Substitutions in a minibinder against acylphosphatase

The target is acylphosphatase, a small enzyme that hydrolyzes acyl phosphates.

Target sequence: MKKLRLEAFIYGIVQGVGFRYFVLTNARKLGITGYVENVWDGSVHVIAEGEKENLEKLVEYLKRGPRSARVDKVTYTLSEYKGEFTDFEVY

The binding site lies along an exposed edge of its beta sheet and spreads onto the sheet's face. The binder is a 90-residue miniprotein that lays a strand alongside that edge and a helix across the face.

Starting binder sequence: QPPTPNDHILRMLEDLAELDERGPGVFKILVADLKGNESPALRAVVEAANALSEAREAGSPEVERRRREFLAALAVFKAQVERERRERAQ

Structure prediction before any mutation:
Amino acid sequence: MKKLRLEAFIYGIVQGVGFRYFVLTNARKLGITGYVENVWDGSVHVIAEGEKENLEKLVEYLKRGPRSARVDKVTYTLSEYKGEFTDFEVY
Amino acid sequence: QPPTPNDHILRMLEDLAELDERGPGVFKILVADLKGNESPALRAVVEAANALSEAREAGSPEVERRRREFLAALAVFKAQVERERRERAQ
């Protein structure tokens, strides 16, 4: 399967609810590299690289979020893989 | 002023336009609006971006037309975002 690059923004009640660690855990299970961060506008931002199928699974996790979150909208792009990351980080 | 969802979407779309300009990159933009509230300008530019990507992947003779439609829709969406920014700054 082809490797791709995902960029996503997640909106809703998504900060202070364990969202970033939810993303970290699932990204690592899927062999995905990249990072997740809180944005000062209240959204969560994800940059992820990995196999297309696994990135699509990650997007499904982003749409749900952890139990305490309320996800109102997810916007994302899939584009060509850059090979920028060796692990998955939380910022 | 903090950025809005549309500010982030605009930046992502402009990045994709630059990637596409350099070569036949494959890209998609998808908005999962669980409330179904996206504006017509946003819907139009997302549809145009995805149509361009599909045309490039298929090797379609319509690629140049799809690119012009995407850039036109992007300009409309950008104008909307810039108006929103100006109104927030007042």

On the target, the edge runs from Val71 to Ser79, with Lys63 on a helix nearby. The face includes Glu7, Phe9 and Tyr11, next to a loop carrying Trp40 and Asp41.

All structures here, and every verdict on binding, are computed rather than measured. Each design makes one substitution in the parent sequence, meaning the best binder up to that point.

1. Asp33Val changes a residue on the binder's strand that rests against the target's Lys73 and forms a salt bridge with it. The substitution is predicted to diminish binding sharply, so the starting binder remains the parent sequence. No reliable bound arrangement emerges, which leaves no new contacts to inspect. Putting a hydrophobic group in place of a carboxylate beside a lysine is a plausible cause.

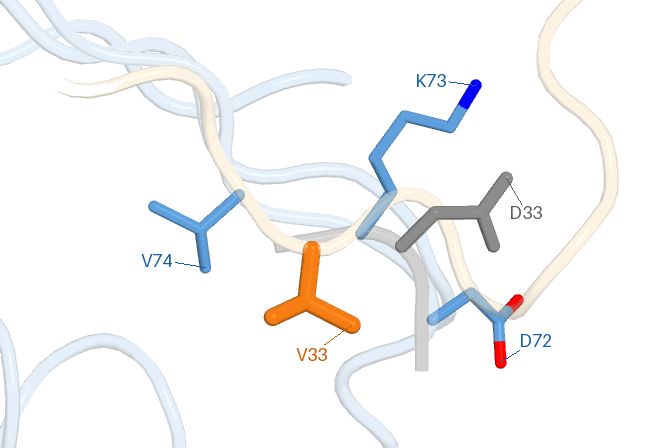
Asp33Val laid onto the parent's pose, with the old side chain in gray, the new one in orange and the target's Asp72, Lys73 and Val74 in blue. Each close-up shows one of several predicted models, with close polar atoms joined by dashes; the description keeps to bonds found in a majority of the models.

2. Gln1Arg puts a positive side chain at the binder's N-terminus, where glutamine only grazes the target's Trp40. Predicted binding is essentially unchanged, and glutamine stays. Arginine makes the same glancing contact, so its charge appears to add little.

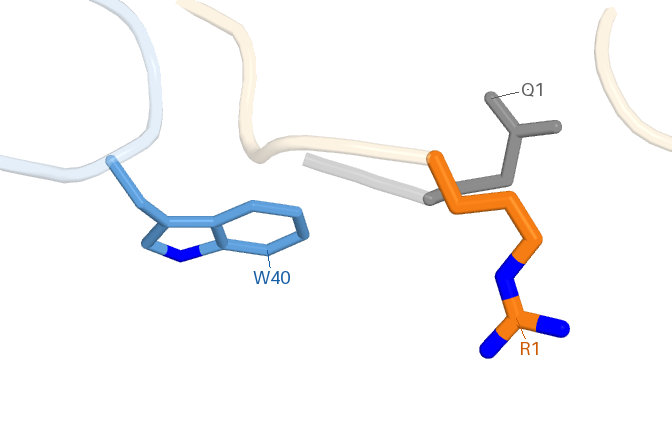
Gln1Arg beside the target's Trp40.

3. Gly25Asp adds an acidic side chain to a binder loop, at a position with no consistent target contact. Binding is expected to diminish greatly, and the substitution is dropped. The variant cannot be placed on the target with confidence. Glycine allows backbone angles that other residues resist, so the loop may need it to turn toward the binding strand.

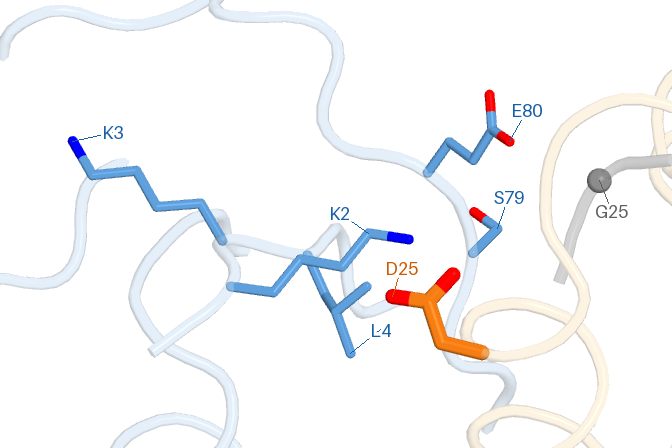
Gly25Asp overlaid on the parent's pose, with the target's Lys2, Lys3, Leu4, Ser79 and Glu80.

4. Ala32Val enlarges a binder strand residue that touches the target's Lys63 and shares a backbone hydrogen bond with its Val74. The prediction is a boost to binding, and this design becomes the parent sequence. Valine only brushes the target's Val74 and Tyr76. Elsewhere, binder Met12 gains contact with Tyr76, while binder Asp33 loses its salt bridge to the target's Lys73. These contacts do not explain the gain, though valine's preference for beta strands might. The result also suggests that design 1 suffers from more than a missing salt bridge.

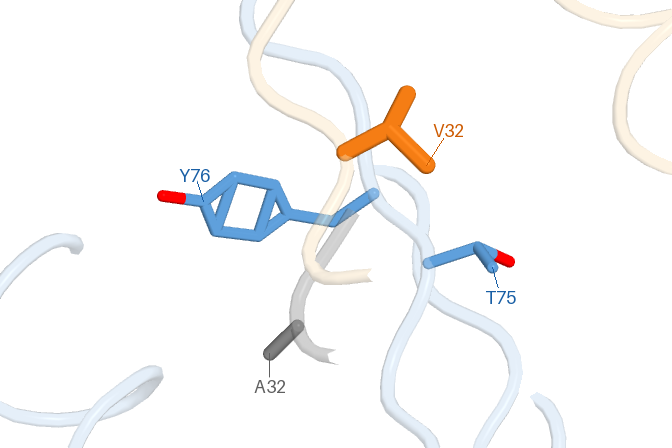
Ala32Val near the target's Thr75 and Tyr76, with the previous binder laid onto the new pose.

5. Phe27Pro alters the loop residue just before the binder's strand, where phenylalanine lightly touches the target's Ser79. Modelled binding diminishes steeply, so phenylalanine is retained. Proline makes only a faint contact with the target's Leu78, and binder Met12 loses touch with the target's Tyr76. Removing the aromatic ring and restricting the backbone may both disturb the entry into the strand.

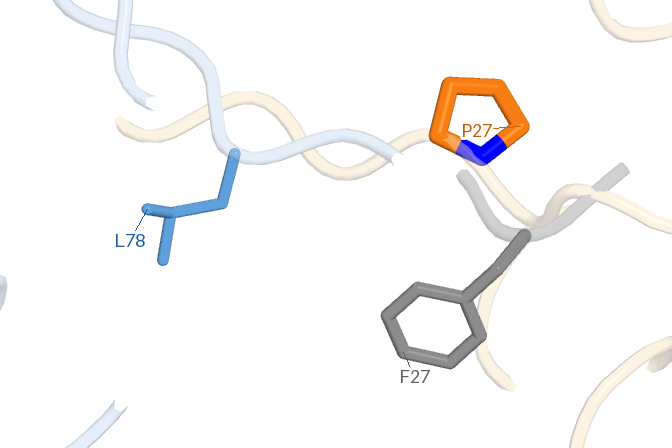
Phe27Pro and the target's Leu78, with the previous binder superimposed on the new pose.

6. Arg11His replaces a residue on the binder's first helix that forms a salt bridge with the target's Glu7. This is predicted to diminish binding and is not carried forward. Histidine makes no lasting contact with the target. Shorter than arginine and mostly uncharged at neutral pH, it probably lacks both the reach and the charge to pair with the glutamate.

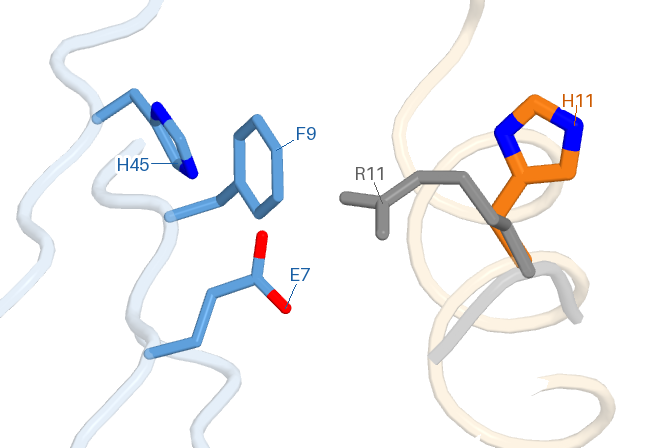
Arg11His with the target's Glu7, Phe9 and His45.

7. Leu34Lys sits in the loop just after the binder's strand. Leucine touches the target's Val71 and Asp72 in the starting design, but has no stable contact in the current parent sequence. The substitution is expected to boost binding, and it is adopted. Lysine lies against Val71 and Asp72, pairs its backbone with that of Asp72, and hydrogen bonds to the target's backbone at Lys63 and Val71. Binder Met12 also shifts from the target's Tyr76 to Thr75. Lysine's amino group can donate hydrogen bonds to exposed carbonyls, as leucine's side chain cannot, which likely secures this end of the strand.

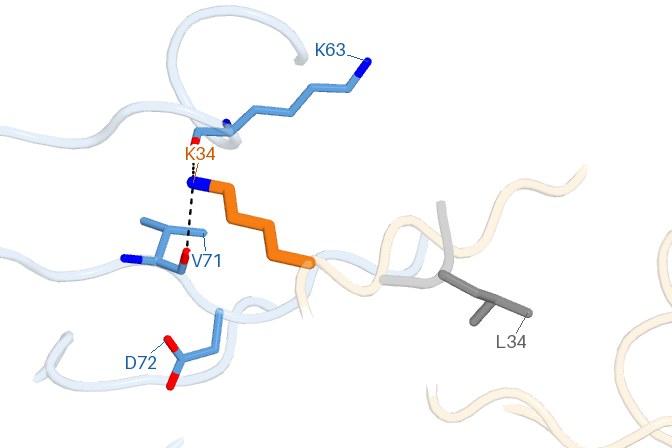
Leu34Lys among the target's Lys63, Val71 and Asp72, with the previous binder laid onto the new pose.

8. His8Tyr swaps one ring for another on the binder's helix, where histidine nestles against the target's Phe9 and Tyr11 and hydrogen bonds to its Asp41. Computed binding is greatly diminished, and histidine stays. Tyrosine keeps only the Phe9 contact. The binder's Pro2 and Pro3 also come away from Asp41, and its Met12 from the target's Thr75. The larger ring seems unable to reproduce histidine's hydrogen bond and may push the neighboring residues out of place.

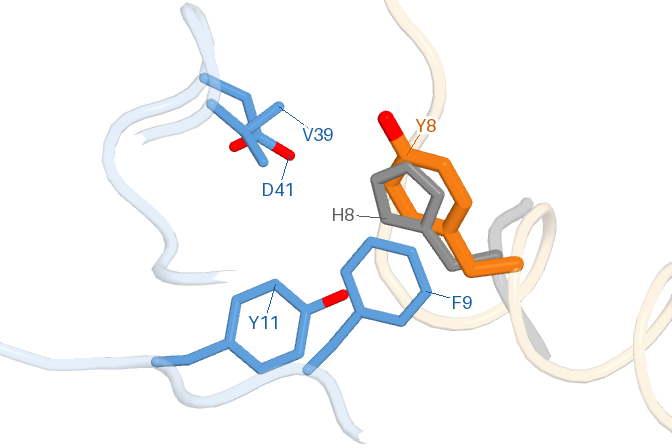
His8Tyr with the target's Phe9, Tyr11, Val39 and Asp41.

9. Ile9Tyr changes the next helix residue, which rests on the target's Thr75. The model has binding diminishing sharply, so the parent sequence stands. Tyrosine nevertheless keeps that contact and adds hydrogen bonds to the target's Lys73 and Thr75, while binder Met12 regains the target's Tyr76. The contacts alone do not account for the loss. Perhaps the ring fits poorly where the compact isoleucine sits, and its hydrogen bonds merely replace ones made with water.

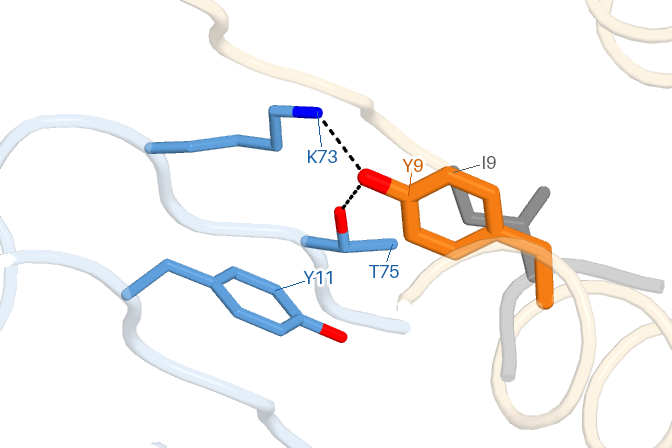
Ile9Tyr with the target's Tyr11, Lys73 and Thr75.

10. Gln1Val returns to the binder's first residue and its marginal contact with the target's Trp40. Binding is predicted to diminish, and the substitution is set aside. Valine skims Trp40 much as glutamine does, so the contacts offer no explanation. Since arginine is tolerated, this terminus may prefer a long polar side chain to a short hydrophobic one.

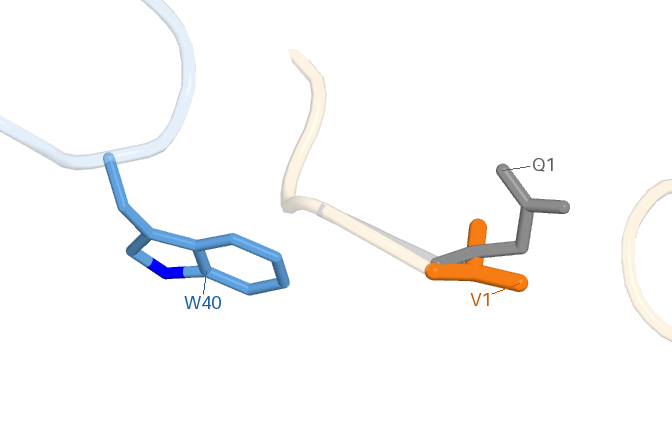
Gln1Val beside the target's Trp40.

11. Val31Phe places an aromatic ring midway along the binder's strand, where valine sits against the target's Thr75. The expected effect is diminished binding, and valine is kept. Phenylalanine reaches both Lys73 and Thr75 on the target, and binder Val32 now meets the target's Lys63, but binder Met12 loses Thr75. The ring may crowd the space that the binder's helix and strand share over this threonine.

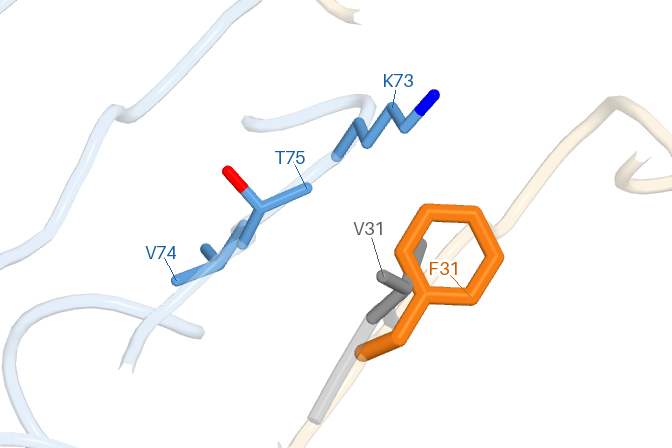
Val31Phe with the target's Lys73, Val74 and Thr75.

12. Pro5Val affects the start of the binder's helix, where proline contacts the target's Tyr11 and Lys73. It diminishes predicted binding and is not adopted. Valine touches the same residues, so the cause may lie in the binder's own shape. Proline often suits the first turn of a helix, whereas valine is a relatively poor helix former.

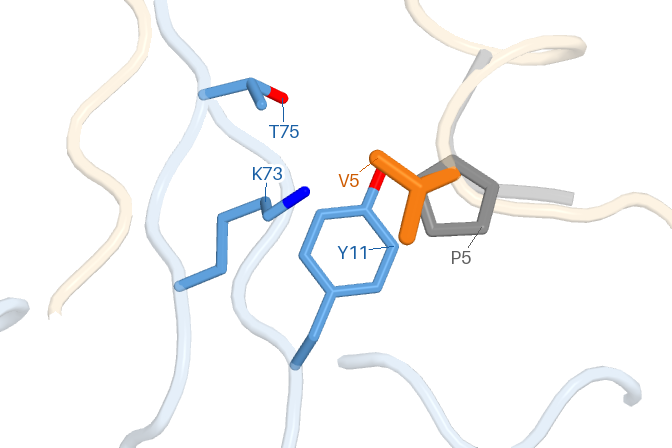
Pro5Val with the target's Tyr11, Lys73 and Thr75.

13. Leu30Ala shortens a binder strand residue that leans on the target's Tyr76 and shares a backbone hydrogen bond with it. A large boost to binding is predicted, making this the new parent sequence. Alanine preserves both interactions. Nearby, binder Lys28 gains a hydrogen bond to Tyr76 and contact with the target's Leu78, although binder His8 loses contact with the target's Tyr11. Binder positions 28 and 30 point to the same side of the strand, so the smaller side chain probably gives the lysine room to settle against the target.

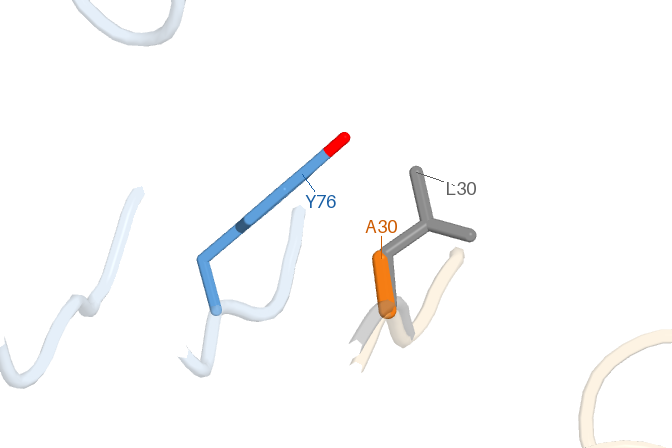
Leu30Ala beside the target's Tyr76.

14. Pro24Val changes a binder loop residue that has no persistent contact with the target. Modelled binding holds about level, and proline remains. Valine does reach the target's Glu80, but a hydrophobic side chain against a charged loop residue apparently offers little.

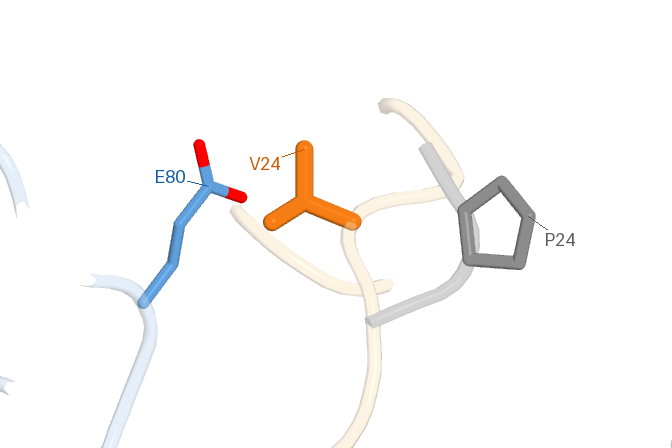
Pro24Val beside the target's Glu80.

15. Arg11Glu reverses the charge on the binder's side of the salt bridge to the target's Glu7. Binding is computed to diminish, so arginine stays. Glutamate finds no regular partner, while binder Met12 picks up the target's Tyr76. Repulsion between the acids may contribute, but histidine also falls short here, so the missing salt bridge is the simplest shared explanation.

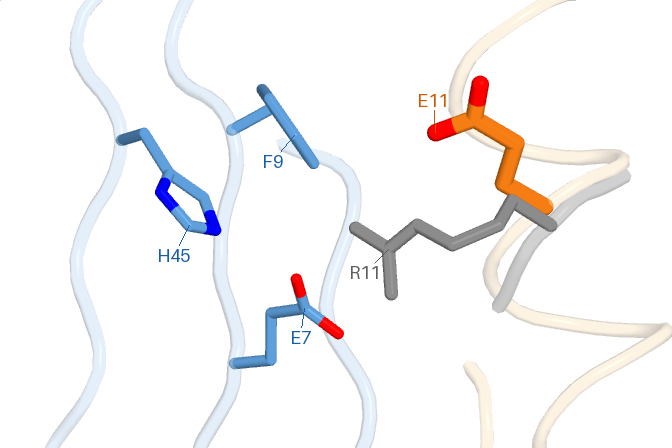
Arg11Glu with the target's Glu7, Phe9 and His45.

16. Phe27Ile puts a branched aliphatic side chain in the binder's loop, where phenylalanine now rests on the target's Ser79. This is predicted to diminish binding severely, and the parent sequence is unchanged. Isoleucine touches the target's Leu4, Leu78 and Ser79 and forms a backbone hydrogen bond with Leu78, so the contacts give no reason for the drop. Together with the proline result, it suggests that the phenylalanine ring matters, perhaps in supporting the binder's own loop.

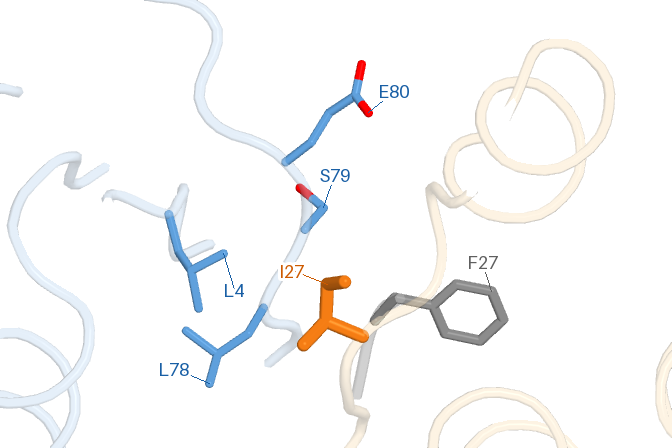
Phe27Ile with the target's Leu4, Leu78, Ser79 and Glu80.

17. Lys34Arg exchanges one basic residue for another after the binder's strand. Lysine touches the target's Val71 and Asp72 and hydrogen bonds to its backbone at Lys63, Val71 and Asp72. The prediction shows no appreciable change in binding, and lysine is retained. Arginine keeps the hydrogen bonds and the Asp72 contact, giving up only the packing against Val71. A long, positively charged hydrogen bond donor seems to be what counts.

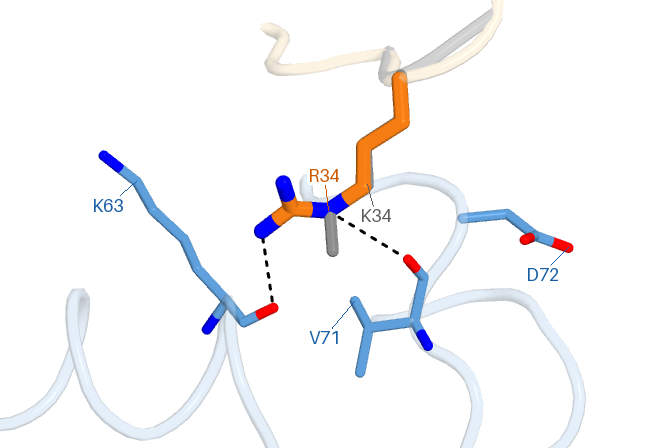
Lys34Arg with the target's Lys63, Val71 and Asp72.

18. Lys28Arg makes the same exchange at the start of the binder's strand. Here lysine lies along the target's Tyr76 and Leu78, hydrogen bonds to Tyr76 and pairs its backbone with that of Leu78. Expected binding stays about the same, so the substitution is not taken up. Arginine keeps only the backbone bond. The lysine's side-chain contacts therefore look dispensable, and may be only part of the reason for the gain in design 13.

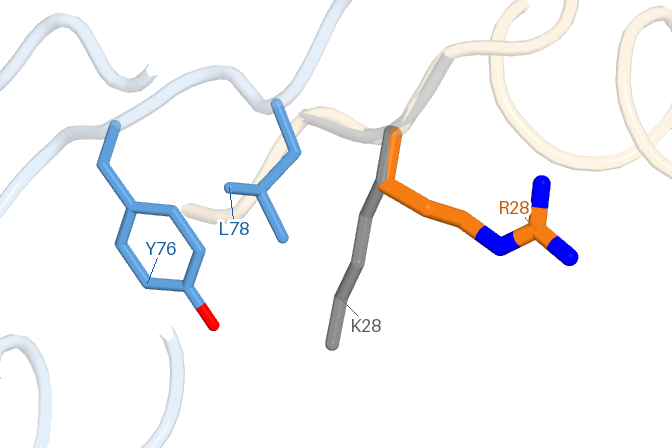
Lys28Arg with the target's Tyr76 and Leu78.

The best binder overall is design 13, which carries Ala32Val/Leu34Lys/Leu30Ala. Together these substitutions are predicted to boost binding greatly over the start, and the interface is modelled with confidence.

Final binder sequence: QPPTPNDHILRMLEDLAELDERGPGVFKIAVVDKKGNESPALRAVVEAANALSEAREAGSPEVERRRREFLAALAVFKAQVERERRERAQ

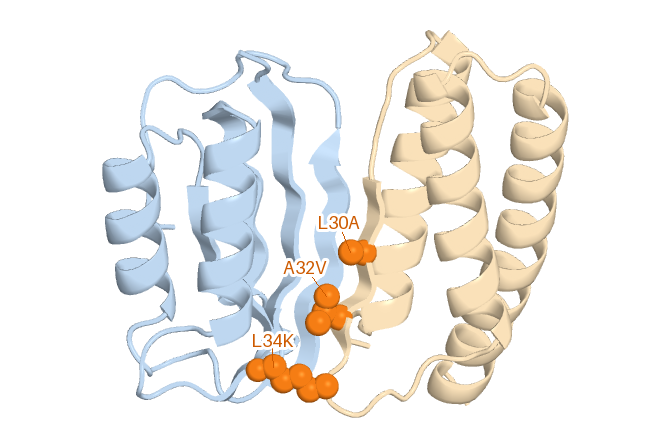
The whole final complex, with the target in pale blue, the binder in pale orange and the side chains that differ from the start as orange spheres.

The predictions favor a binder that extends the target's sheet, with binder residues 28, 30, 32 and 34 forming backbone hydrogen bonds to the target's Leu78, Tyr76, Val74 and Asp72, respectively. Along this stretch of the binder, they prefer a small alanine at 30, valine at 31 and 32, and aspartate at 33 beside the target's Lys73. Lysine and arginine serve about equally at 28, and also at 34, where a long donor can reach the target's backbone.

On the binder's helix, the favored set is proline at 5 against the target's Tyr11, histidine at 8 between its Phe9 and Asp41, a compact isoleucine at 9 over its Thr75, and arginine at 11 for its Glu7. The binder's Met12 and Leu16 add hydrophobic packing on the sheet, and its Pro2 and Pro3 cover the target's Trp40 and Asp41, though none of these binder positions is varied here.

The predictions argue against larger aromatic rings at binder positions 8, 9 and 31, valine at 1, 5 or 33, and loss of the positive charge at 11. They also favor keeping the binder's Gly25 and Phe27, which touch the target little but may shape the loop leading into the strand. Extra contacts alone are a poor guide at this site, where the preferred side chains appear to be those that let the strand and helix sit against the target without crowding.